# Design review: an antibody Fv against yeast Hsp10

The target is the mitochondrial 10 kDa heat shock protein of Saccharomyces cerevisiae: STLLKSAKSIVPLMDRVLVQRIKAQAKTASGLYLPEKNVEKLNQAEVVAVGPGFTDANGNKVVPQVKVGDQVLIPQFGGSTIKLGNDDEVILFRDAEILAKIAKD

The starting Fv, with heavy (HC) and light (LC) chains each numbered sequentially, is: VH: QVQLVQSGAEVKKPGASVKVSCKASGYTFTFGEIHWVRQAPGQGLEWMGYIDADSGDTSYHQNFKDRVTMTRDTSISTAYMELSRLRSDDTAVYYCARQLFVSGYKLALTIWGQGTTVTVSS VL: DIVMSQSPSSLSASVGDRVTITCKSSQSLLSSDGKINYLAWYQQKPGKSPKLLIYWASEEYSGVPDRFSGSGSGTDFTLTISSLQPEDFATYYCQQNKKGITFGQGTKLEIK

Predicted structure:
């Protein structure tokens, strides 16, 4: 088997959406930023890839409601987590499993 | 909360160097590239080069390759661009921007920093 | 470098107008597998950073209003604003990222 080295090659099928969990940034009392691996994970994510959708039984095209670049709320558990070779991960969800978009502005 | 925050404005004399920082937050810094683009007053956008945040590999536009150095520190999610032997025509706003890869393809410059004004005057 | 030529350089229009901006590249921007074009469009307002509108010639980025659309393939590309709004008066740049990055010279869209 081949280990995935990055999210670059993952192509979501049908109504699937690939997201990356957004990490909160932390500072020390001196203002120095902490390394990313010491930061708590959030239930927010950035959409990094979106599948093409599918054609339903009535011939209607059904596409995911999110676009690349959207910030979304995801469930605390669920989705298919894909670990990458540098301790990074992405999560594959069906469109319906994504809880909400976070409005910009 | 996905953003790039750049260091503040600089005033330099000809012949000096400037180093601009670009701190990423809200995403995994090693996903993608950090590109540097400048804009002289009243002018269009000029690409300078990029650094791959994961590997540290760089590629510079021919116009800058002798004077620019791009680096990054993954432990603080920060990219840097240093331009040496400054001239008055290097006066510009310098932007950092993230390019992602999606499905094996380059996407575009998805997030831009706020810009850093560098003024070179005698 | 792949040269990017935009037309027009400036344009005056009224709110509600349909506006088109064209961009031509000196080389094909089609990916080696033929599936996407390495062409993006950006909007920039005075004193602000550019903002991505369209990637891969026709894909809308997050937060971009539906009135913006992109089309074209190979060397000829078009950005269309279907019904101009007051906030759309800005400078627009096309950009290739197939081989390095090159921007068009920009199109300034002004209120008539």
């Amino acid at each position: 088997s081949t280990l995935l080295k990055s999210a670059k090659s993952i192509v979501p099928l049908m109504d699937r959406v690939l997201v990356q969990r957004i990490k909160a940034q932390a500072k020390t009392a001196s203002g120095l930023y902490l390394p990313e691996k010491n930061v708590e994970k959030l239930n927010q994510a950035e959409v990094v890839a979106v599948g093409p959708g599918f054609t339903d039984a009535n011939g209607n095209k059904v596409v995911p409601q999110v676009k690349v670049g959207d910030q979304v709320l995801i469930p605390q558990f669920g989705g298919s987590t894909i670990k990458l070779g540098n301790d990074d991960e992405v999560i594959l969800f069906r469109d319906a499993e994504i809880l909400a978009k976070i409005a910009k502005d | 909360q996905v953003q790039l925050v750049q260091s503040g404005a600089e005033v330099k004399k000809p012949g000096a160097s400037v180093k601009v920082s670009c701190k990423a937050s809200g995403y995994t810094f090693t996903f993608g590239e950090i590109h540097w683009v400048r804009q002289a007053p009243g002018q269009g956008l000029e690409w300078m080069g990029y650094i791959d945040a994961d590997s540290g590999d760089t590629s510079y536009h021919q116009n800058f390759k002798d004077r620019v150095t791009m680096t990054r520190d993954t432990s603080i999610s920060t990219a840097y661009m240093e331009l040496s032997r400054l001239r008055s025509d290097d006066t510009a706003v310098y932007y950092c921007a993230r390019q992602l890869f999606v499905s094996g393809y380059k996407l575009a410059l998805t997030i831009w920093g706020q810009g850093t004004t560098v003024t070179v005057s005698s | 470098d792949i040269v990017m030529s935009q037309s027009p350089s400036s344009l005056s229009a009224s709110v509600g107008d349909r506006v088109t901006i064209t961009c031509k590249s000196s080389q094909s921007l089609l990916s080696s597998d033929g599936k996407i074009n390495y062409l993006a469009w950006y909007q920039q307002k005075p004193g602000k950073s550019p903002k991505l509108l369209i990637y891969w010639a026709s894909e809308e980025y997050s937060g971009v209003p539906d009135r913006f659309s992109g089309s074209g393939s190979g060397t000829d590309f078009t950005l269309t604003i279907s019904s101009l709004q007051p906030e759309d008066f800005a400078t627009y740049y096309c950009q290739q990222n197939k081989k390095g990055i090159t921007f068009g010279q920009g199109t300034k869209l002004e209120i008539k």

All structures and binding outcomes described here are computed predictions, not measurements.

## CDR-H3 and CDR-L2

The first mutant is HC F101Y+S103N, in CDR-H3. HC F101 rests against target K8, while HC S103 hydrogen-bonds to that lysine, backbone to backbone, and touches target V11. The predicted effect is neutral, so the starting design remains the reference, the best design so far. Tyrosine keeps the K8 contact, and asparagine keeps V11 but loses the backbone bond, apparently at little net cost.

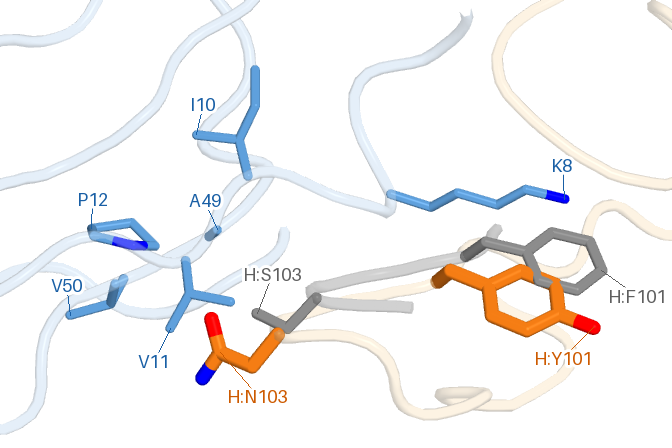
HC F101Y+S103N near target K8 and V11, with old side chains in gray, new ones in orange and target residues in blue. Dashes in these pictures mark polar contacts in a single prediction; only those that persist from model to model count as bonds in the text.

LC E60D shortens the CDR-L2 acid that forms a salt bridge with target K67. The mutant matches the reference in silico and is not kept. Aspartate preserves the bridge and lies against the lysine, suggesting that the acid's length matters little.

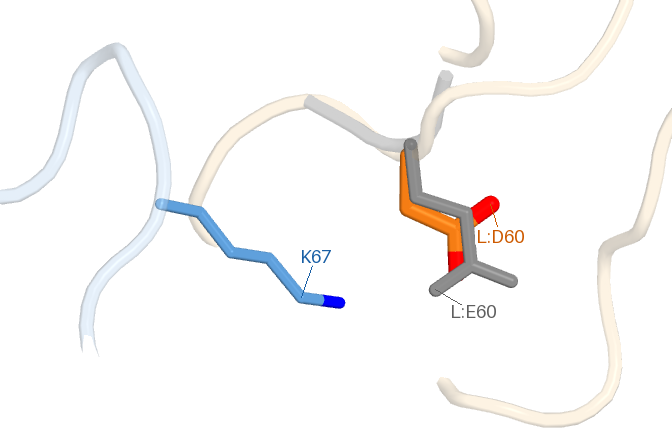
LC E60D beside target K67.

HC S103Y+G104K enlarges both residues that bond to the backbone of target K8. The modelled interface deteriorates, and the binder has no reliable placement. Crowding or loss of glycine's flexibility could disturb the loop, but the two effects cannot be separated here.

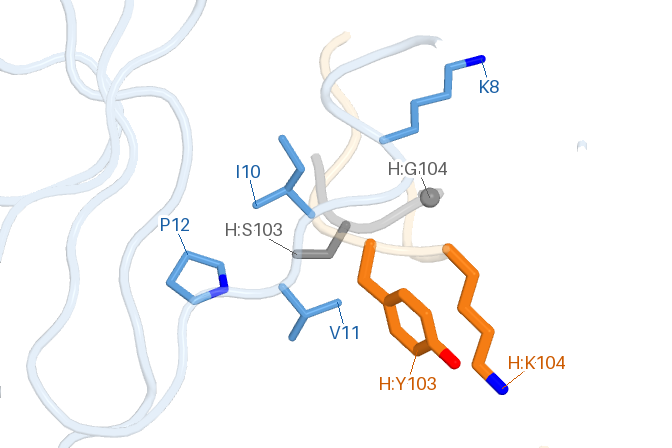
HC S103Y+G104K with target K8, I10, V11 and P12.

HC S103L alone puts a larger, hydrophobic side chain where serine meets target K8 and V11. This is computed to be unfavorable, with no dependable contacts to inspect. Since asparagine is tolerated, the site may need a compact, polar residue despite the neighboring target valine.

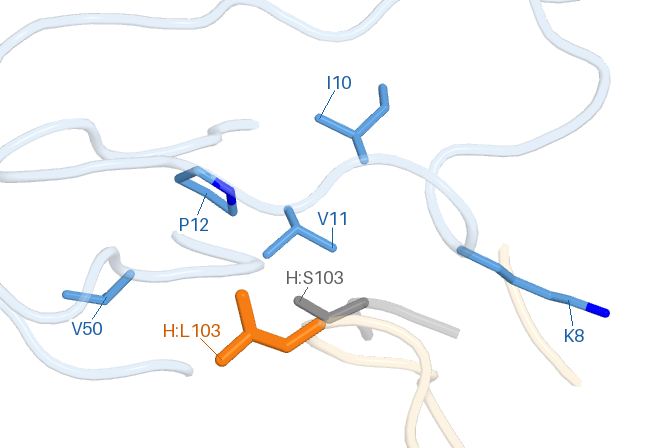
HC S103L near target K8, V11 and V50.

HC S103Y replaces the same serine with an aromatic ring, this time leaving HC G104 intact. It underperforms in silico, and its pose is uncertain. Tyrosine is therefore enough to do harm without the lysine, plausibly because its bulk prevents the loop's close approach.

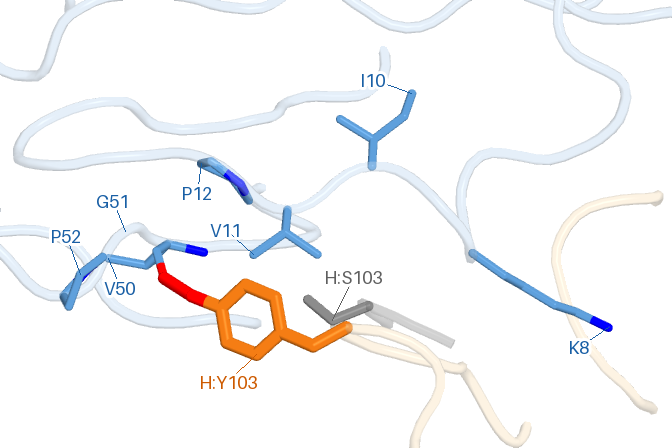
HC S103Y with target K8, V11, P12 and V50.

In CDR-L2, LC Y61H changes the ring lying across target V68 and G69. The predicted effect is negative. No clear binding geometry emerges, but the smaller, more polar histidine probably covers this patch less well.

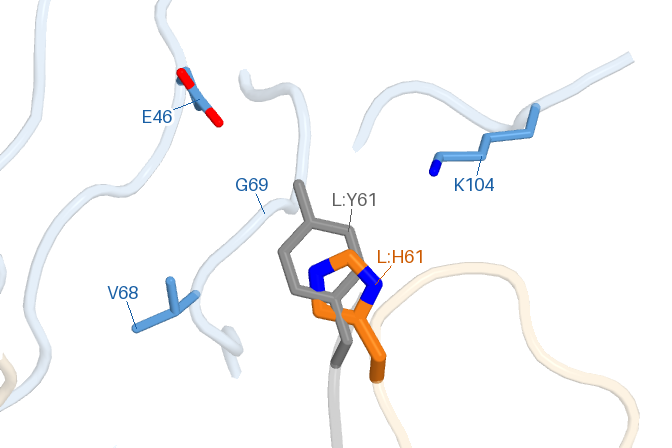
LC Y61H near target E46, V68, G69 and K104.

The next mutant combines HC G26Y+F31L, in CDR-H1, with LC S62Y. HC G26 grazes target I22 and K23, and HC F31 contacts target Q20, L84, D88 and V90. LC S62 nestles against target G69 and D70, hydrogen-bonding to the V68 backbone, D70 and K104. The combination is computed to be unfavorable. Its pose is unresolved; disruption of the serine's polar network is one plausible cause, though either HC substitution could contribute.

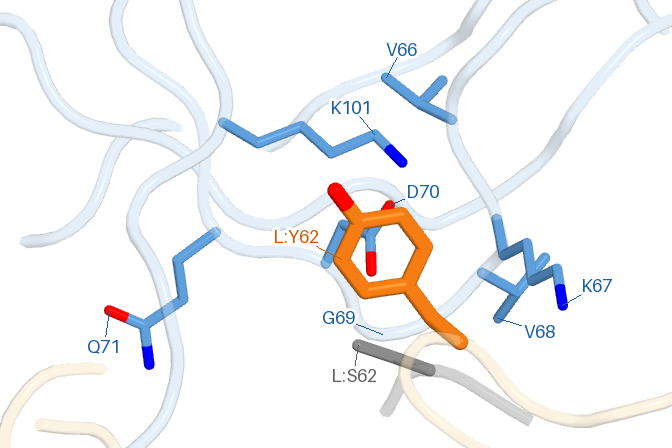
LC S62Y, laid onto the earlier design's pose, with target V68, G69 and D70.

HC S103V + LC S62T introduces beta-branching at the serine beside target K8 and V11 and at the serine bonded to target V68, D70 and K104. This mutant underperforms the reference in silico and cannot be placed with confidence. Either site may be too tight for a branch so near the backbone.

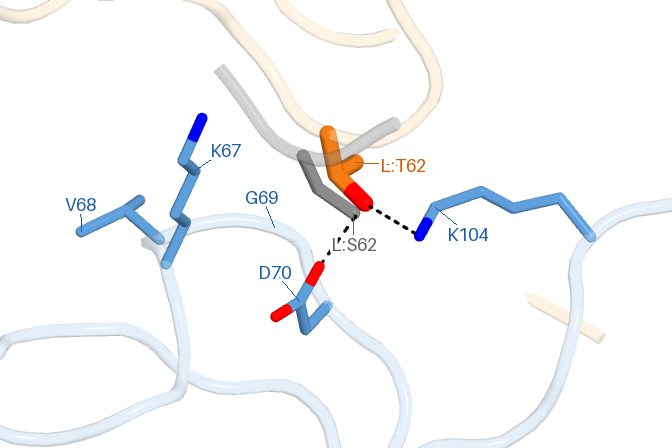
LC S62T among target V68, G69, D70 and K104.

HC V102Y+S103Y installs adjacent rings where valine touches target A49 and serine meets target K8 and V11. The modelled interface deteriorates, leaving no trustworthy pose. HC S103Y is already unfavorable alone, so this shows only that the second tyrosine does not rescue it.

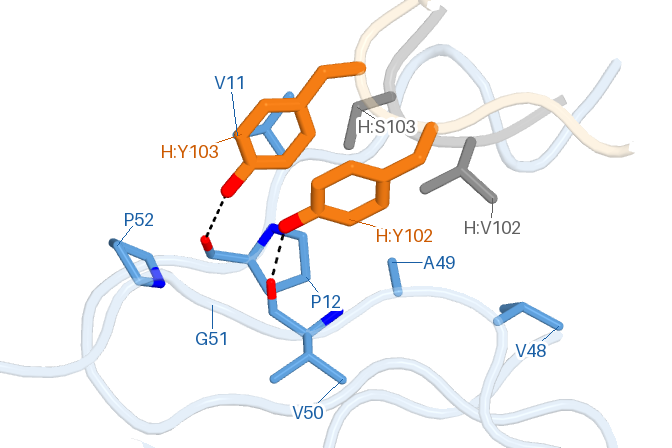
HC V102Y+S103Y near target V11, V48 and A49.

## CDR-H1 and the surrounding loops

HC G26L+F101L + LC E60G alters three loops. HC G26 lies at the fringe of target I22 and K23, HC F101 leans on target K8, and LC E60 pairs with target K67. The predicted effect is positive, and this mutant becomes the reference. HC L26 now sits against I22, HC L101 retains K8, and LC G60 gives up the salt bridge. Added hydrophobic contact may explain the gain, though no substitution is isolated. The bridge from LC position 60 appears dispensable.

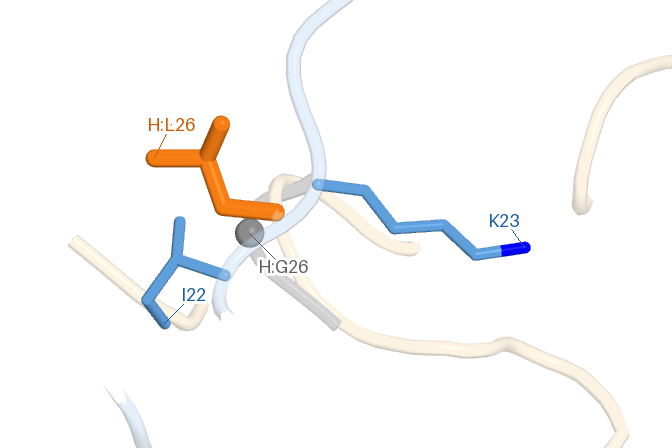
HC G26L beside target I22 and K23.

On this background comes HC T28Q+D54H+V102L. HC T28 hydrogen-bonds to target Q20 and touches D88, HC D54 in CDR-H2 bonds to target N86, and HC V102 contacts target V48 and A49. The mutant underperforms in silico. Glutamine keeps the threonine's partners and adds target K23 and a bond to the E89 backbone, but histidine loses the N86 bond and leucine loses V48. Those losses may outweigh the added contacts.

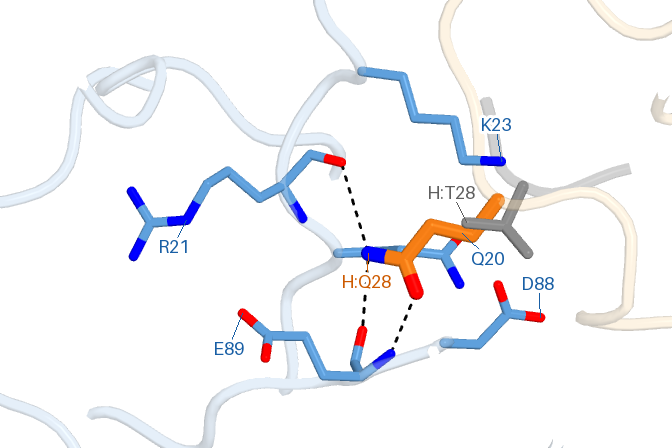
HC T28Q with target Q20, K23, D88 and E89.

HC L26Y+Y27F + LC Y61V replaces the leucine on target I22, a tyrosine with no persistent target contact, and the ring covering target V68 and G69. The predicted effect is strongly negative, and the binding mode becomes uncertain. Loss of the LC ring is a reasonable suspect given LC Y61H, although the HC substitutions may share responsibility.

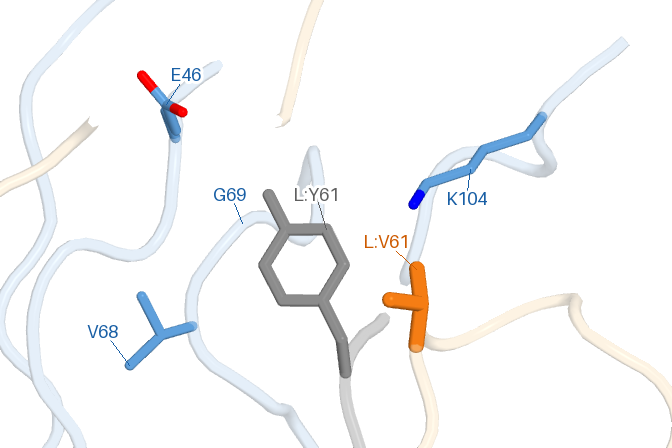
LC Y61V near target V68 and G69.

In HC T28S+R98I + LC G60R, the outgoing threonine contacts target Q20 and D88, the CDR-H3 arginine forms a salt bridge with target E46, and the glycine brushes target K67. The modelled interface deteriorates sharply, with no credible pose. Isoleucine cannot replace the charge pair, and a new arginine near K67 may be repelled; either could account for the decline.

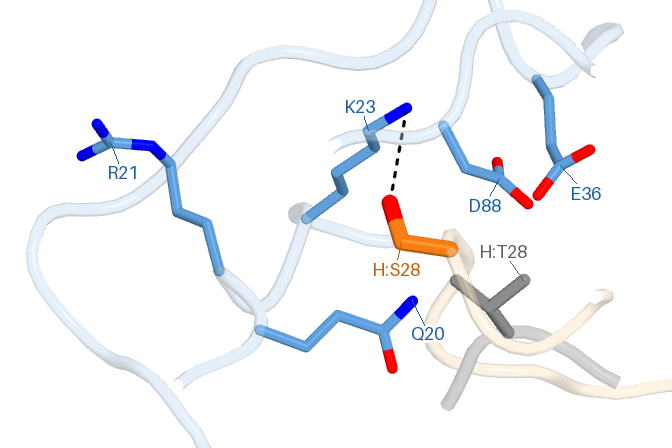
HC T28S near target Q20, K23 and D88.

HC L26F exchanges the leucine against target I22 for an aromatic residue. The computed outcome is essentially unchanged, and the reference keeps leucine. Phenylalanine retains I22 and adds a main-chain hydrogen bond with target K23, suggesting that extra contact at this edge brings little.

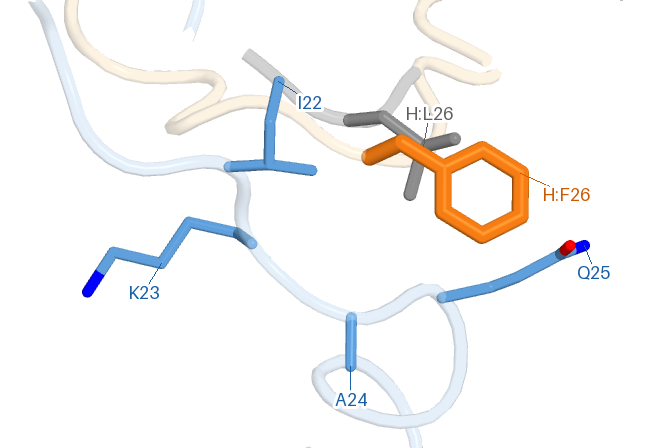
HC L26F alongside target I22, K23, A24 and Q25.

HC L26D+Y27F + LC Y55R changes the leucine on target I22, its neighbor that lacks a steady contact, and a framework tyrosine skimming target V68. This is computed to be highly unfavorable. Without a reliable pose the cause is unclear, but placing charges beside hydrophobic I22 and V68 could be costly.

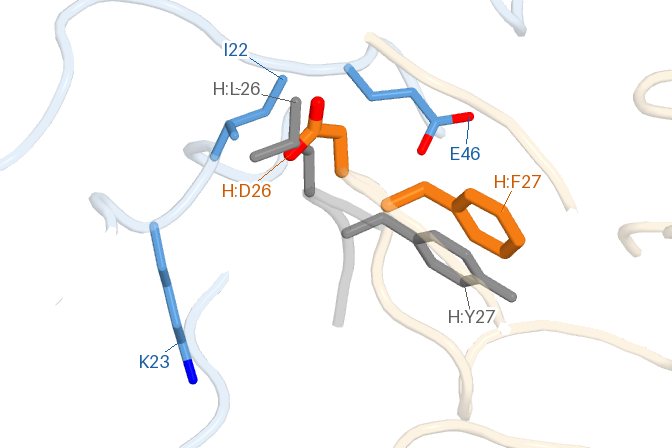
HC L26D+Y27F with target I22, K23 and E46.

## The base and tip of CDR-H3

HC R98K+S103T makes conservative substitutions at the arginine paired with target E46 and the serine that, in this reference, touches target V11. The mutant underperforms by a wide margin in silico, and its contacts cannot be assigned. Lysine may not reproduce arginine's reach and bonding geometry, or threonine's branch may crowd the loop. Neither is tested alone.

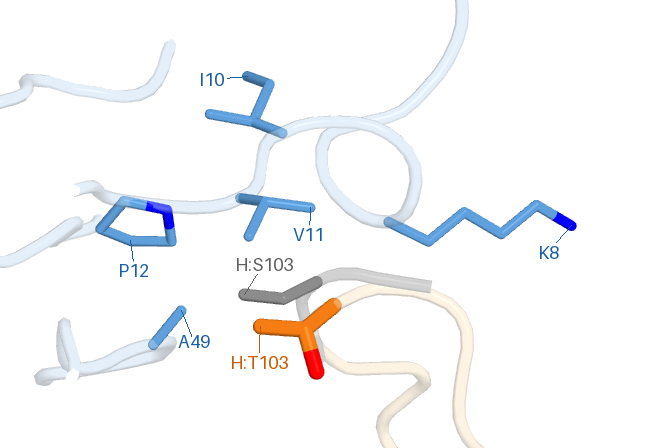
HC S103T near target K8, V11 and A49.

HC V102T swaps a methyl for a hydroxyl on the residue contacting target V48 and A49. The modelled interface improves, and the substitution enters the reference. Threonine hydrogen-bonds to the V48 backbone in place of the earlier packing. It probably suits the site by satisfying a backbone polar group while keeping valine's size.

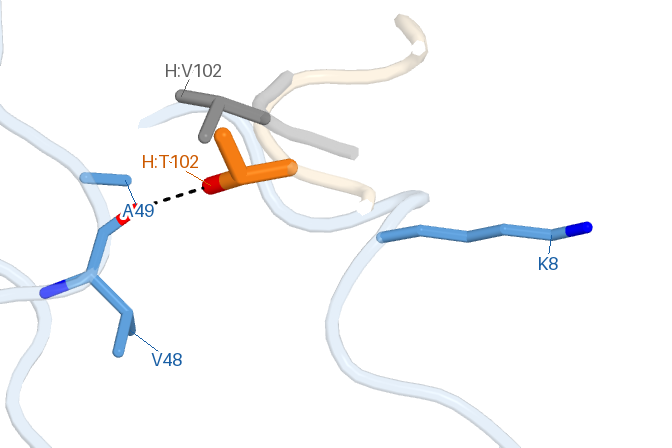
HC V102T with target K8, V48 and A49.

## CDR-H1 beside target Q20 and I22

HC L26G+T28I returns the leucine on target I22 to glycine and makes the threonine touching target D88 hydrophobic. The mutant outperforms the reference in silico and replaces it. HC I28 lies against target Q20 and D88, with a backbone hydrogen bond to Q20, while HC G26 scarcely reaches I22. HC F31 leaves Q20 and gains target L4, K8 and L84. Hydrogen bonds from HC T30 to target D88 and from HC D54 to target N86 disappear. The benefit may come from the loop resettling into better nonpolar packing, and cannot be assigned to either substitution alone.

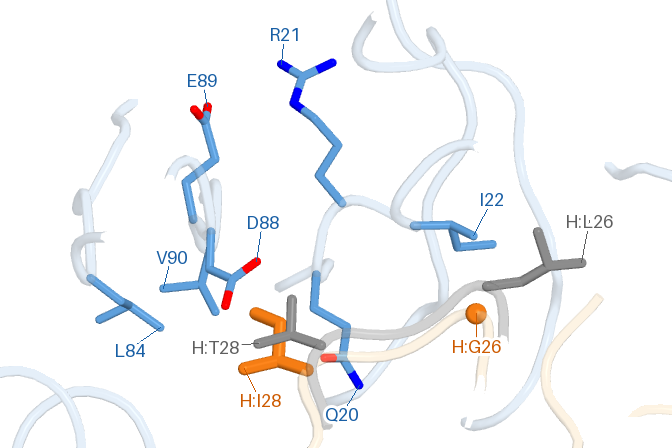
HC L26G+T28I near target Q20, I22, L84 and D88.

## The whole interface

The best design carries HC T28I+F101L+V102T + LC E60G. It far outperforms the starting Fv in silico, with a confidently predicted interface.

Its sequence is: VH: QVQLVQSGAEVKKPGASVKVSCKASGYIFTFGEIHWVRQAPGQGLEWMGYIDADSGDTSYHQNFKDRVTMTRDTSISTAYMELSRLRSDDTAVYYCARQLLTSGYKLALTIWGQGTTVTVSS VL: DIVMSQSPSSLSASVGDRVTITCKSSQSLLSSDGKINYLAWYQQKPGKSPKLLIYWASEGYSGVPDRFSGSGSGTDFTLTISSLQPEDFATYYCQQNKKGITFGQGTKLEIK

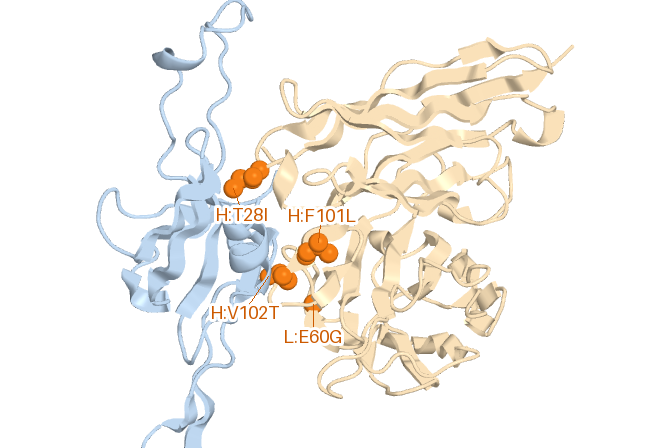
The final complex, with the target in pale blue, the binder in pale orange and side chains that differ from the start as orange spheres.

In CDR-H3, the predictions favor compact residues that engage the target's backbone: HC T102 at target V48, and HC S103 and G104 at target K8. Around them, HC R98 supplies the positive charge for target E46, and HC L100, L101 and L107 give aliphatic contact with target V48, K8 and V68, respectively.

In CDR-H1, the favored side chains are hydrophobic: HC I28 against target Q20 and D88, and HC F31 among target L4, A7, K8, L84 and V90. HC position 26 needs no side chain in this setting. Nearby, HC D54 bonds to the backbone of target S1.

On the light chain, the predictions favor keeping aromatic LC Y55 and Y61 around target V68, and small, polar LC S62 bonded to target V68, D70 and K104. LC position 60 can be glycine, with framework LC D66 pairing with target K67 in the final model.

The clearest things to avoid are leucine or tyrosine at HC 103 and histidine at LC 61, each computed to be unfavorable alone. Replacing HC R98, enlarging HC G104 or LC S62, and adding charges beside target I22 or V68 also look risky, although that evidence comes only from combined substitutions.